# Reshaping a nanobody against a bacterial IS200-like transposase

The starting design is a 116-residue nanobody (VHH) that meets its target with all three CDR loops and part of its framework. The target is a bacterial transposase IS200-like domain-containing protein, possibly just one domain of it.

Target sequence: MPRKPRKLTEAGVYHVVTRGNNRQRLFRKTEDYKLYLKLFERMKEEYEFEIYHYCLMTNHVHLLMKFYHVESFQKVMQRVNLRYAKYFRREYRYAGHVFQDRFKSFAIEKDSHWLECGRYIERNPLNAGMVKDPLEYPWSSYSCYGHGGINRLVTMNPLYLDLAKDEKERRTIYRKYILTERPYEEFIDHGILGGQYPSP

Starting nanobody: QVQLQESGGGLVQAGGSLRLSCVASGRSVDDLDIVWFRQAPGKERKFVAAIMYLQIVYAESVKGRFTISRDNAKNTVHLQMNSLKPEDTAVYYCHSRDYPDGRSYWGKGTQVTVSS

Predicted complex (target, then binder):
């Protein structure tokens, strides 16, 4: 299969991953999670992009993002991670690199895979054994999809909106979709999403 | 160490209202995710409502009737319960959890009884 060079500045929908250096915990207290999310809220004031799904794990972050402009994708992630790293070094008197590398991004070429990527992202705390129900984890986008309400950081995934005409039915279908275990889940994720993810 | 204490329970007729309070100590309520659960006699504990950083979430059975809010001045989360039904009869607990290390804090509970 041809491996297409990653064009970080192309418009589209991307699975974005950023990870702590040497498996370093990125988030050591509740305020750290809140700051990271607040930095994205501030970026939405300057740049046009959408966050469809996210999960802040202890030592890495997953997002499904849509960008409209070539320049903004790189700038948004660079500025968020730079500002968070500055805070982290000051707060914890940490020396060295906070993040392992520049963020990684994987274009999701088929629109039909956007919801599967969202499922993968929102199931991370469940798959890591941190919770028994994704609702128990507050640092992900799951609750607005599965249980309704507004998350000001999240733009609803268009494929979620297509699940049903009625919002109550959509969230019922989505909860079943997230919570139903599937045989060979790892194989399904690699086959649909391109197999470029680090394991948790 | 975080401590949570519920109040505001009682006996009320169907269609009535109660306001529950969850007072936090040891940490600002603005830094806590507060979740309300309820447990009827002989039944499992069930989710009612949560107030989290970016999100407020309600169980389907209480949407439109219950409202959760923070009062930072009193370090308290309130659960306003309107249009109460006999099915709402339970002990109500507030809960919070540390992140990322996962320690849980539970209140002692407050009884809500809704008579027909």
């Amino acid at each position: 299969m041809p491996r297409k060079p990653r064009k970080l500045t192309e418009a589209g929908v991307y699975h974005v991953v950023t990870r702590g250096n040497n498996r370093q915990r990125l988030f050591r207290k509740t305020e750290d999670y809140k700051l990271y999310l607040k930095l994205f809220e501030r970026m939405k004031e300057e740049y046009e992009f959408e966050i469809y799904h996210y999960c802040l794990m202890t030592n890495h972050v997953h997002l499904l993002m849509k960008f409209y402009h070539v320049e903004s994708f790189q700038k948004v992630m660079q500025r968020v991670n730079l500002r968070y790293a500055k805070y982290f070094r000051r707060e914890y008197r940490y020396a060295g690199h906070v993040f392992q590398d520049r963020f990684k991004s994987f274009a999701i070429e088929k629109d039909s895979h956007w919801l599967e990527c969202g499922r993968y992202i929102e199931r991370n705390p469940l798959n890591a054994g941190m919770v028994k129900d994704p609702l128990e984890y507050p640092w992900s986008s799951y609750s607005c999809y599965g249980h309704g309400g507004i998350n000001r950081l999240v733009t609803m995934n268009p494929l979620y909106l297509d699940l049903a005409k009625d919002e109550k039915e959509r969230r019922t279908i989505y909860r079943k979709y997230i919570l139903t275990e599937r045989p060979y889940e790892e194989f399904i994720d690699h086959g649909i999403l391109g197999g470029q993810y680090p394991s948790p | 160490q975080v401590q949570l204490q519920e109040s505001g329970g009682g006996l009320v007729q169907a269609g009535g209202s109660l306001r529950l309070s969850c007072v936090a100590s040891g940490r600002s309520v603005d830094d806590l995710d507060i979740v309300w659960f309820r447990q009827a006699p002989g039944k499992e504990r069930k989710f009612v409502a949560a107030i989290m950083y970016l999100q407020i979430v309600y169980a389907e059975s209480v949407k439109g009737r219950f409202t959760i809010s923070r009062d930072n001045a009193k370090n308290t989360v309130h659960l306003q319960m309107n249009s109460l039904k006999p099915e709402d009869t339970a002990v109500y607990y507030c809960h919070s959890r540390d992140y990322p290390d996962g320690r849980s804090y539970w209140g002692k509970g407050t009884q809500v009884t809704v008579s027909s």

All structures and outcomes here are computed predictions, and real binding may differ. Residues are numbered sequentially along each chain, not by an antibody scheme.

In the nanobody's CDR3, Y99 rests against target Y33, Y137, P138 and W139, while D101 forms a salt bridge with target R25. CDR2 brings M52, Y53 and L54 against target P138, L37 and their neighbors, and its Q55 hydrogen-bonds to target S143. CDR1 reaches target K34 through D30. From the framework, F47 touches target L135 and E60 pairs with target R171.

Each step modifies the best design so far and is compared with it.

## Step 1: L54G+P100R

With L54G in CDR2 and P100R in CDR3, predicted affinity decreases sharply. Binder L54 normally lies against target L37, N151 and L153, and binder P100 against target F27, R28, Y33 and T58. The variant cannot be placed reliably. Glycine removes a hydrophobic side chain, while arginine brings positive charge toward an already basic loop, so either could be responsible. Neither is kept.

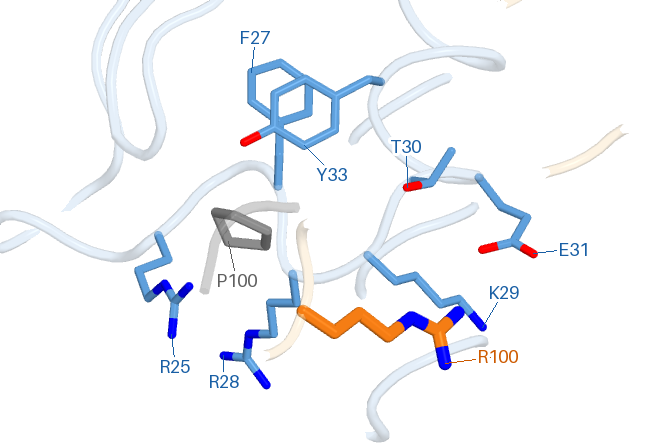
P100R, overlaid on the earlier pose near target F27, R28 and Y33, with the old side chain gray, the new one orange and target residues blue. Throughout, dashed lines are the polar contacts of just the one model drawn; the text goes by what most predictions agree on, which may be fewer bonds.

## Step 2: Y53V

Y53V in CDR2 is computed to be strongly unfavorable. The tyrosine spans target K34, L37 and W139 and hydrogen-bonds to E41; with valine, no convincing binding mode emerges. A short, branched side chain probably cannot cover the same surface, and tyrosine stays.

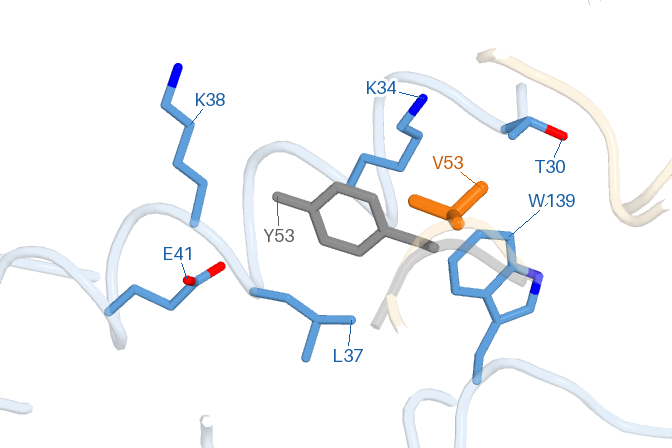
Y53V, overlaid on the earlier pose beside target K34, L37, E41 and W139.

## Step 3: Q55W

When CDR2 takes Q55W, the modelled interface deteriorates badly. Glutamine touches target S143 and hydrogen-bonds to it, whereas the tryptophan variant has no dependable placement. The rigid indole may be too bulky for this polar spot. The substitution is dropped.

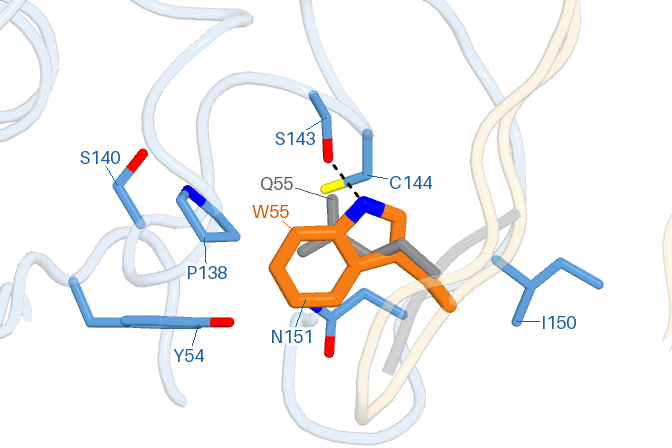
Q55W among target S140, S143, C144 and N151.

## Step 4: D30Y+Y99Q

Pairing D30Y in CDR1 with Y99Q in CDR3 greatly decreases predicted affinity. Beforehand, binder D30 has a backbone hydrogen bond with target K34, and binder Y99 sits among target Y33, Y137, P138 and W139 while bonding to the backbone of E136. Afterward, the pose is uncertain. Removing a ring from that ring-rich patch is a plausible cause, but the two effects cannot be separated. Both substitutions are discarded.

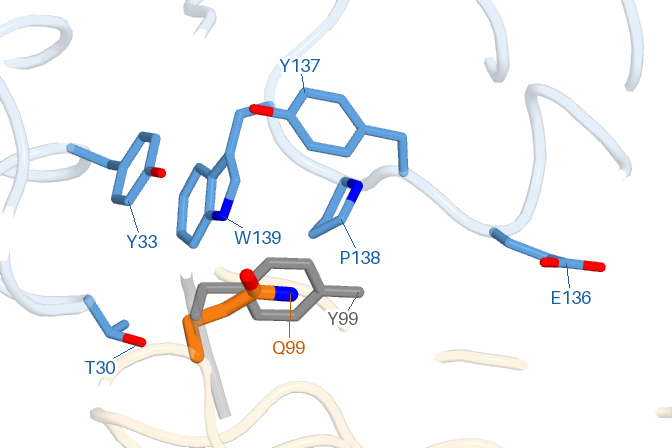
Y99Q, overlaid on the earlier pose with target Y33, Y137, P138 and W139.

## Step 5: D33N

D33N in CDR1 is computed to be favorable. The aspartate only grazes target P138 and W139, while asparagine settles against P138. Elsewhere, binder D30 gains a salt bridge with target K34, and binder D31 and Y99 gain contacts with target E31 and M130, respectively. A neutral amide is likely easier to bury beside nonpolar rings than a carboxylate of the same size. N33 is carried forward.

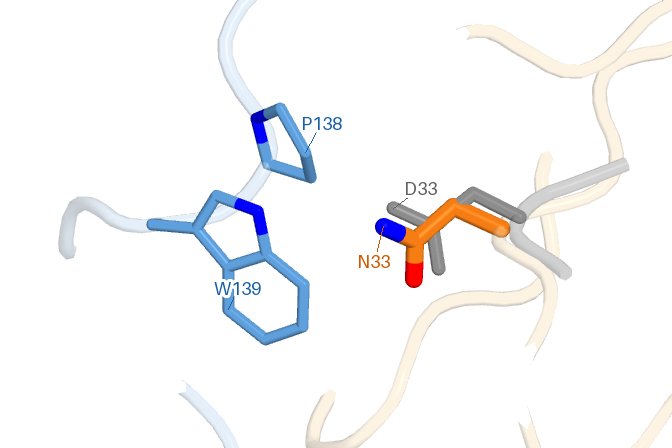
D33N next to target P138 and W139.

## Step 6: Q55E

Predicted affinity decreases steeply with Q55E. In the best design so far, this glutamine hydrogen-bonds to target S143 and the backbone of C144, and leans on N151. Glutamate leaves the complex poorly defined. It has nearly the same shape, but is charged and cannot donate a hydrogen bond, which suggests that the amide chemistry matters. Q55 remains.

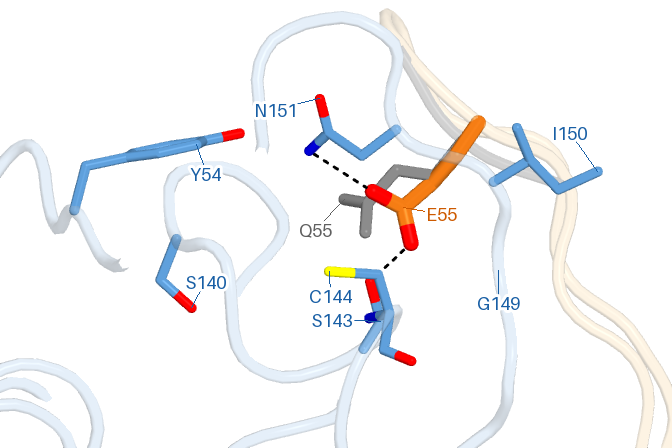
Q55E beside target S143, C144 and N151.

## Step 7: M52I+L54Y

The CDR2 pair M52I+L54Y is computed to be highly unfavorable. Binder M52 had rested on target P138, and binder L54 on target L37, N151, R152 and L153; the variant finds no trustworthy pose. Isoleucine branches closer to the backbone than methionine, and tyrosine needs more room than leucine, so either might spoil the fit. The pair is set aside.

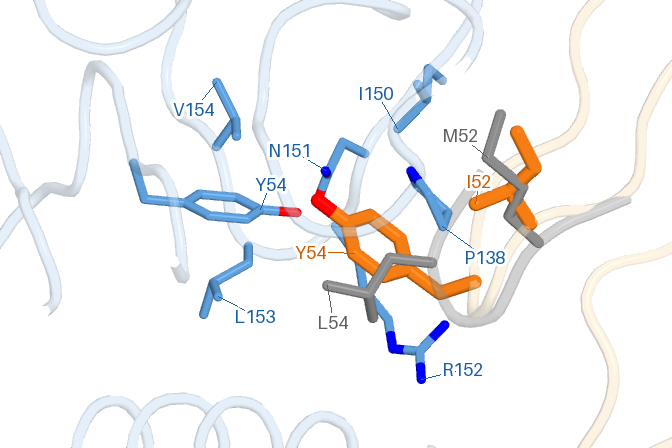
M52I+L54Y, overlaid on the earlier pose near target P138, N151, R152 and L153.

## Step 8: Q55L

Under Q55L, the modelled interface deteriorates severely. The nanobody adopts a different pose, with leucine against target Y177 instead of glutamine's partners S143, C144 and N151. Leucine's side chain cannot hydrogen-bond. Taken with tryptophan and glutamate, this points to a site that prefers a modestly sized, neutral, polar group, and glutamine is retained.

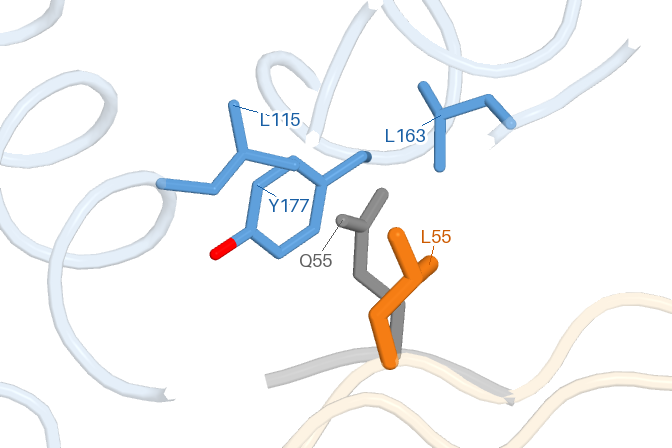
Q55L, with the old binder laid onto the new pose near target L115, L163 and Y177.

## Step 9: Y53F+Y99F

Y53F+Y99F removes a hydroxyl from each of two rings, and predicted affinity increases. Binder F53 gives up the hydrogen bond to target E41, keeps K34, L37 and W139, and adds K38. Binder F99 trades target W139 for V131 while keeping Y33, M130, Y137 and P138. Binder R97 also gains a hydrogen bond to the backbone of target M130.

The less polar rings may nestle better into these surfaces, though this step cannot divide the credit between them. Both join N33 in the best design so far.

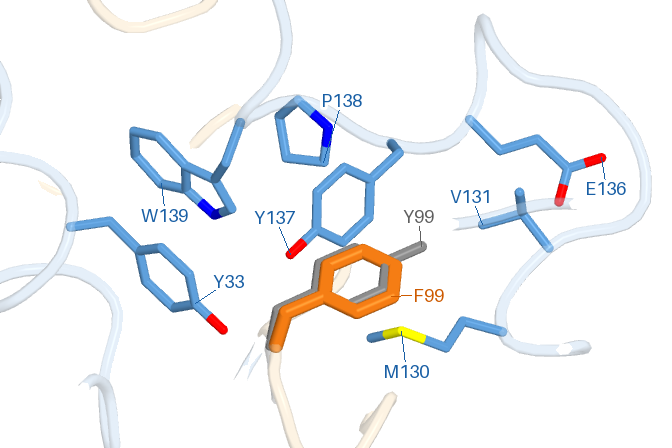
Y99F among target Y33, M130, V131, Y137 and P138.

## Step 10: D30P+N33I

Combining D30P and N33I in CDR1 is computed to be very unfavorable. Locally, proline keeps the backbone hydrogen bond with target K34 but loses the salt bridge, and isoleucine touches target W139 as well as P138.

The effects spread to CDR2. Binder Q55, I56 and V57 pick up contacts, but F53 loses target W139, and L54 loses target L37 and N151. The new contacts apparently do not make up for the lost packing and charge pair. D30 and N33 stay.

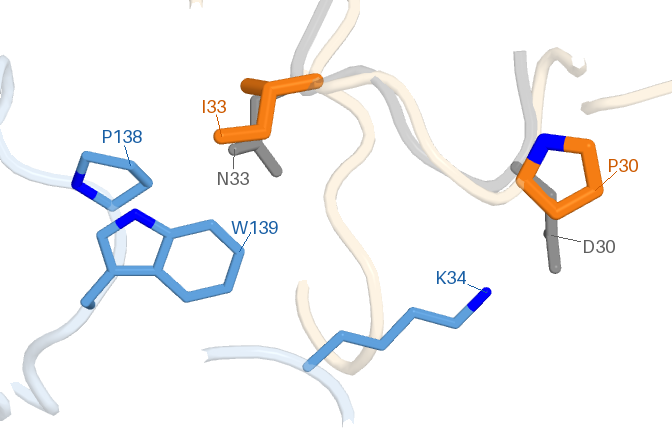
D30P+N33I with target K34, P138 and W139.

## Step 11: R103V

With R103V in CDR3, the modelled interface improves. Neither side chain makes a lasting contact with the target, although binder K63 now lies against target R171 and binder P100 against target R25. The contacts at position 103 do not explain the gain; an effect on loop shape or overall charge is possible. V103 is carried forward.

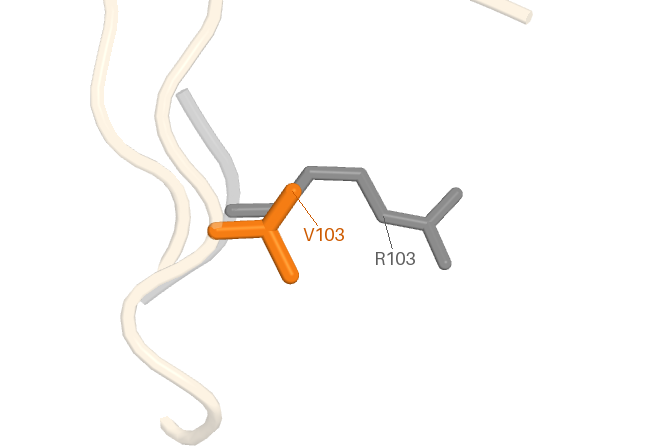
R103V, with no target residue close enough to draw.

## Step 12: F99H

F99H brings a large decrease in predicted affinity. Phenylalanine is surrounded by target Y33, M130, V131, Y137 and P138, and with histidine the nanobody has no clear seat. The smaller, more polar ring is probably a poor match for this hydrophobic patch, and it is not adopted.

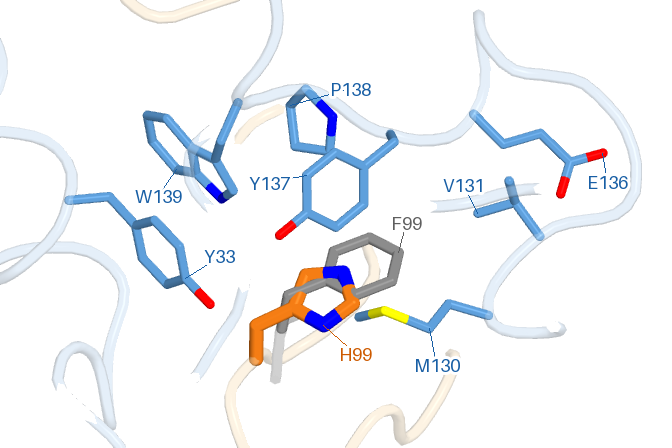
F99H near target Y33, M130, V131, Y137 and P138.

## Step 13: D101S

The CDR3 substitution D101S makes the modelled interface deteriorate greatly. The salt bridge with target R25 disappears, and serine finds no stable partner. Binder F99 also loses target Y33 and M130, and binder P100 loses target F27. The charge pair seems to hold the loop where its neighbors can pack, and D101 is kept.

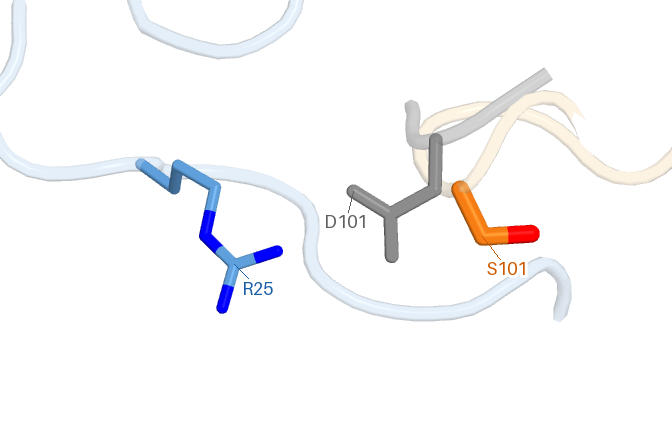
D101S beside target R25.

## Step 14: R97Y

R97Y, also in CDR3, is computed to be strongly unfavorable. Arginine hydrogen-bonds to the backbone of target M130 and forms a salt bridge with E136. Tyrosine cannot supply that charge, which may be why the variant's position on the target is unresolved. R97 stays.

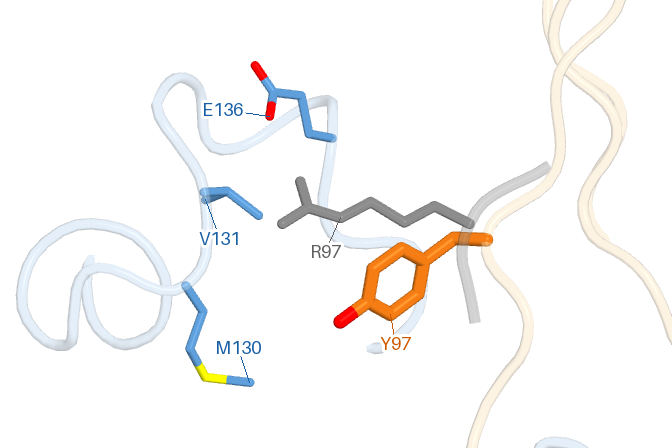
R97Y, overlaid on the earlier pose with target M130, V131 and E136.

## Step 15: S28T

S28T in CDR1 leaves predicted affinity essentially unchanged. Neither serine nor threonine consistently touches the target, so the extra methyl group likely has little to act on. The best design so far keeps S28.

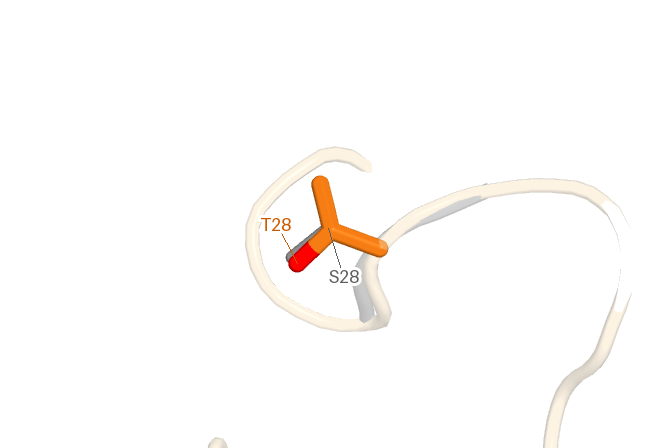
S28T, with no target residue near enough to show.

## Step 16: F99I

Introducing F99I causes the modelled interface to deteriorate sharply. The ring's contacts with target Y33, M130, V131, Y137 and P138 give way to an uncertain pose. Isoleucine is hydrophobic too, so the patch appears to need the reach and flat face of a ring as well. The substitution is dropped.

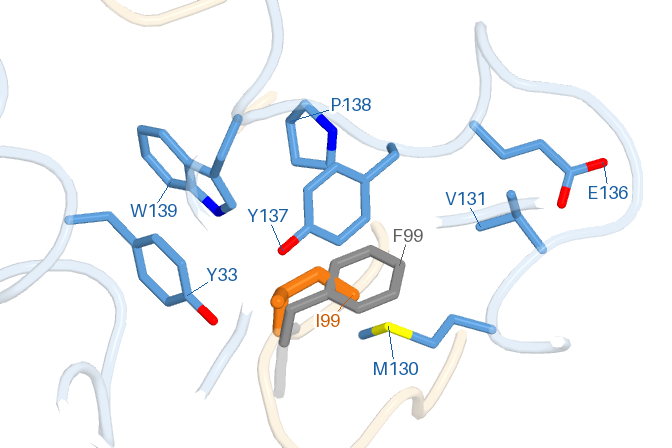
F99I alongside target Y33, M130, V131, Y137 and P138.

## Step 17: F99Y

F99Y restores the starting residue, and predicted affinity decreases by a wide margin. Tyrosine hydrogen-bonds to the backbone of target E136 and touches W139, but loses M130 and V131. Its hydroxyl may steer the ring away from those nonpolar partners. Because only position 99 changes, this supports phenylalanine there in the present design, while the separate effect of Y53F remains unknown. F99 is retained.

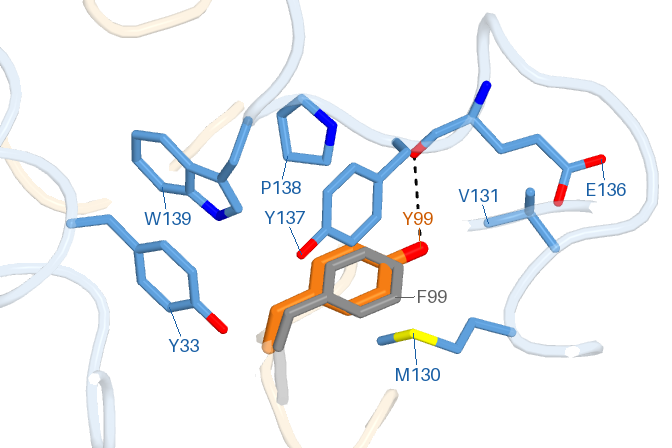
F99Y among target M130, V131, E136 and W139.

## The final design: D33N+Y53F+Y99F+R103V

The best design overall is the one from step 11. Its interface is modelled with confidence, and its predicted affinity is far higher than that of the starting design.

Final nanobody: QVQLQESGGGLVQAGGSLRLSCVASGRSVDDLNIVWFRQAPGKERKFVAAIMFLQIVYAESVKGRFTISRDNAKNTVHLQMNSLKPEDTAVYYCHSRDFPDGVSYWGKGTQVTVSS

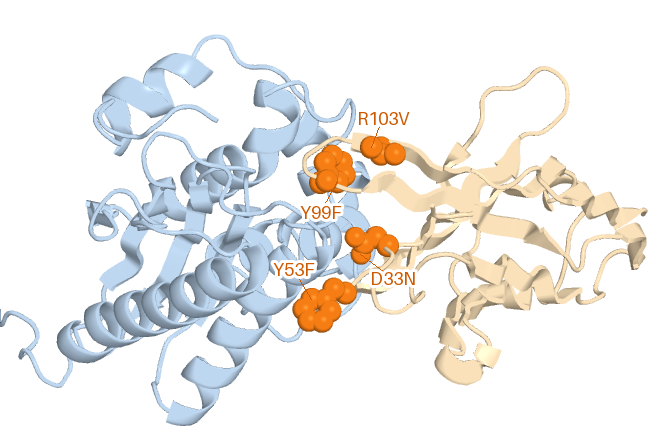
The final complex, with the target pale blue, the nanobody pale orange and the side chains changed by D33N+Y53F+Y99F+R103V as orange spheres.

## What this target wants from a binder

The predictions favor a hydrophobic center built from CDR3 and CDR2. The clearest preference is phenylalanine at binder position 99, against target Y33, M130, V131, Y137 and P138; histidine, isoleucine and tyrosine all fare much worse. Binder position 53 favors an aromatic ring over valine for covering target L37 and W139. Binder M52, L54 and P100 add packing, though they are changed only in paired substitutions.

Around that center, the predictions favor specific polar partners. Neutral amides suit binder position 33, beside target P138, and position 55, beside target S143. Charges suit the places where they are answered: binder D101 by target R25, binder R97 by target E136 and, less certainly, binder D30 by target K34. Away from direct contact, valine is preferred to arginine at binder position 103.

The changes to avoid are those that shrink the central rings, break the CDR3 salt bridges, or put a bulky, acidic or purely nonpolar side chain at binder position 55. An added hydrogen bond is not automatically a gain either: at binder position 99, the predictions prefer the ring that does without one.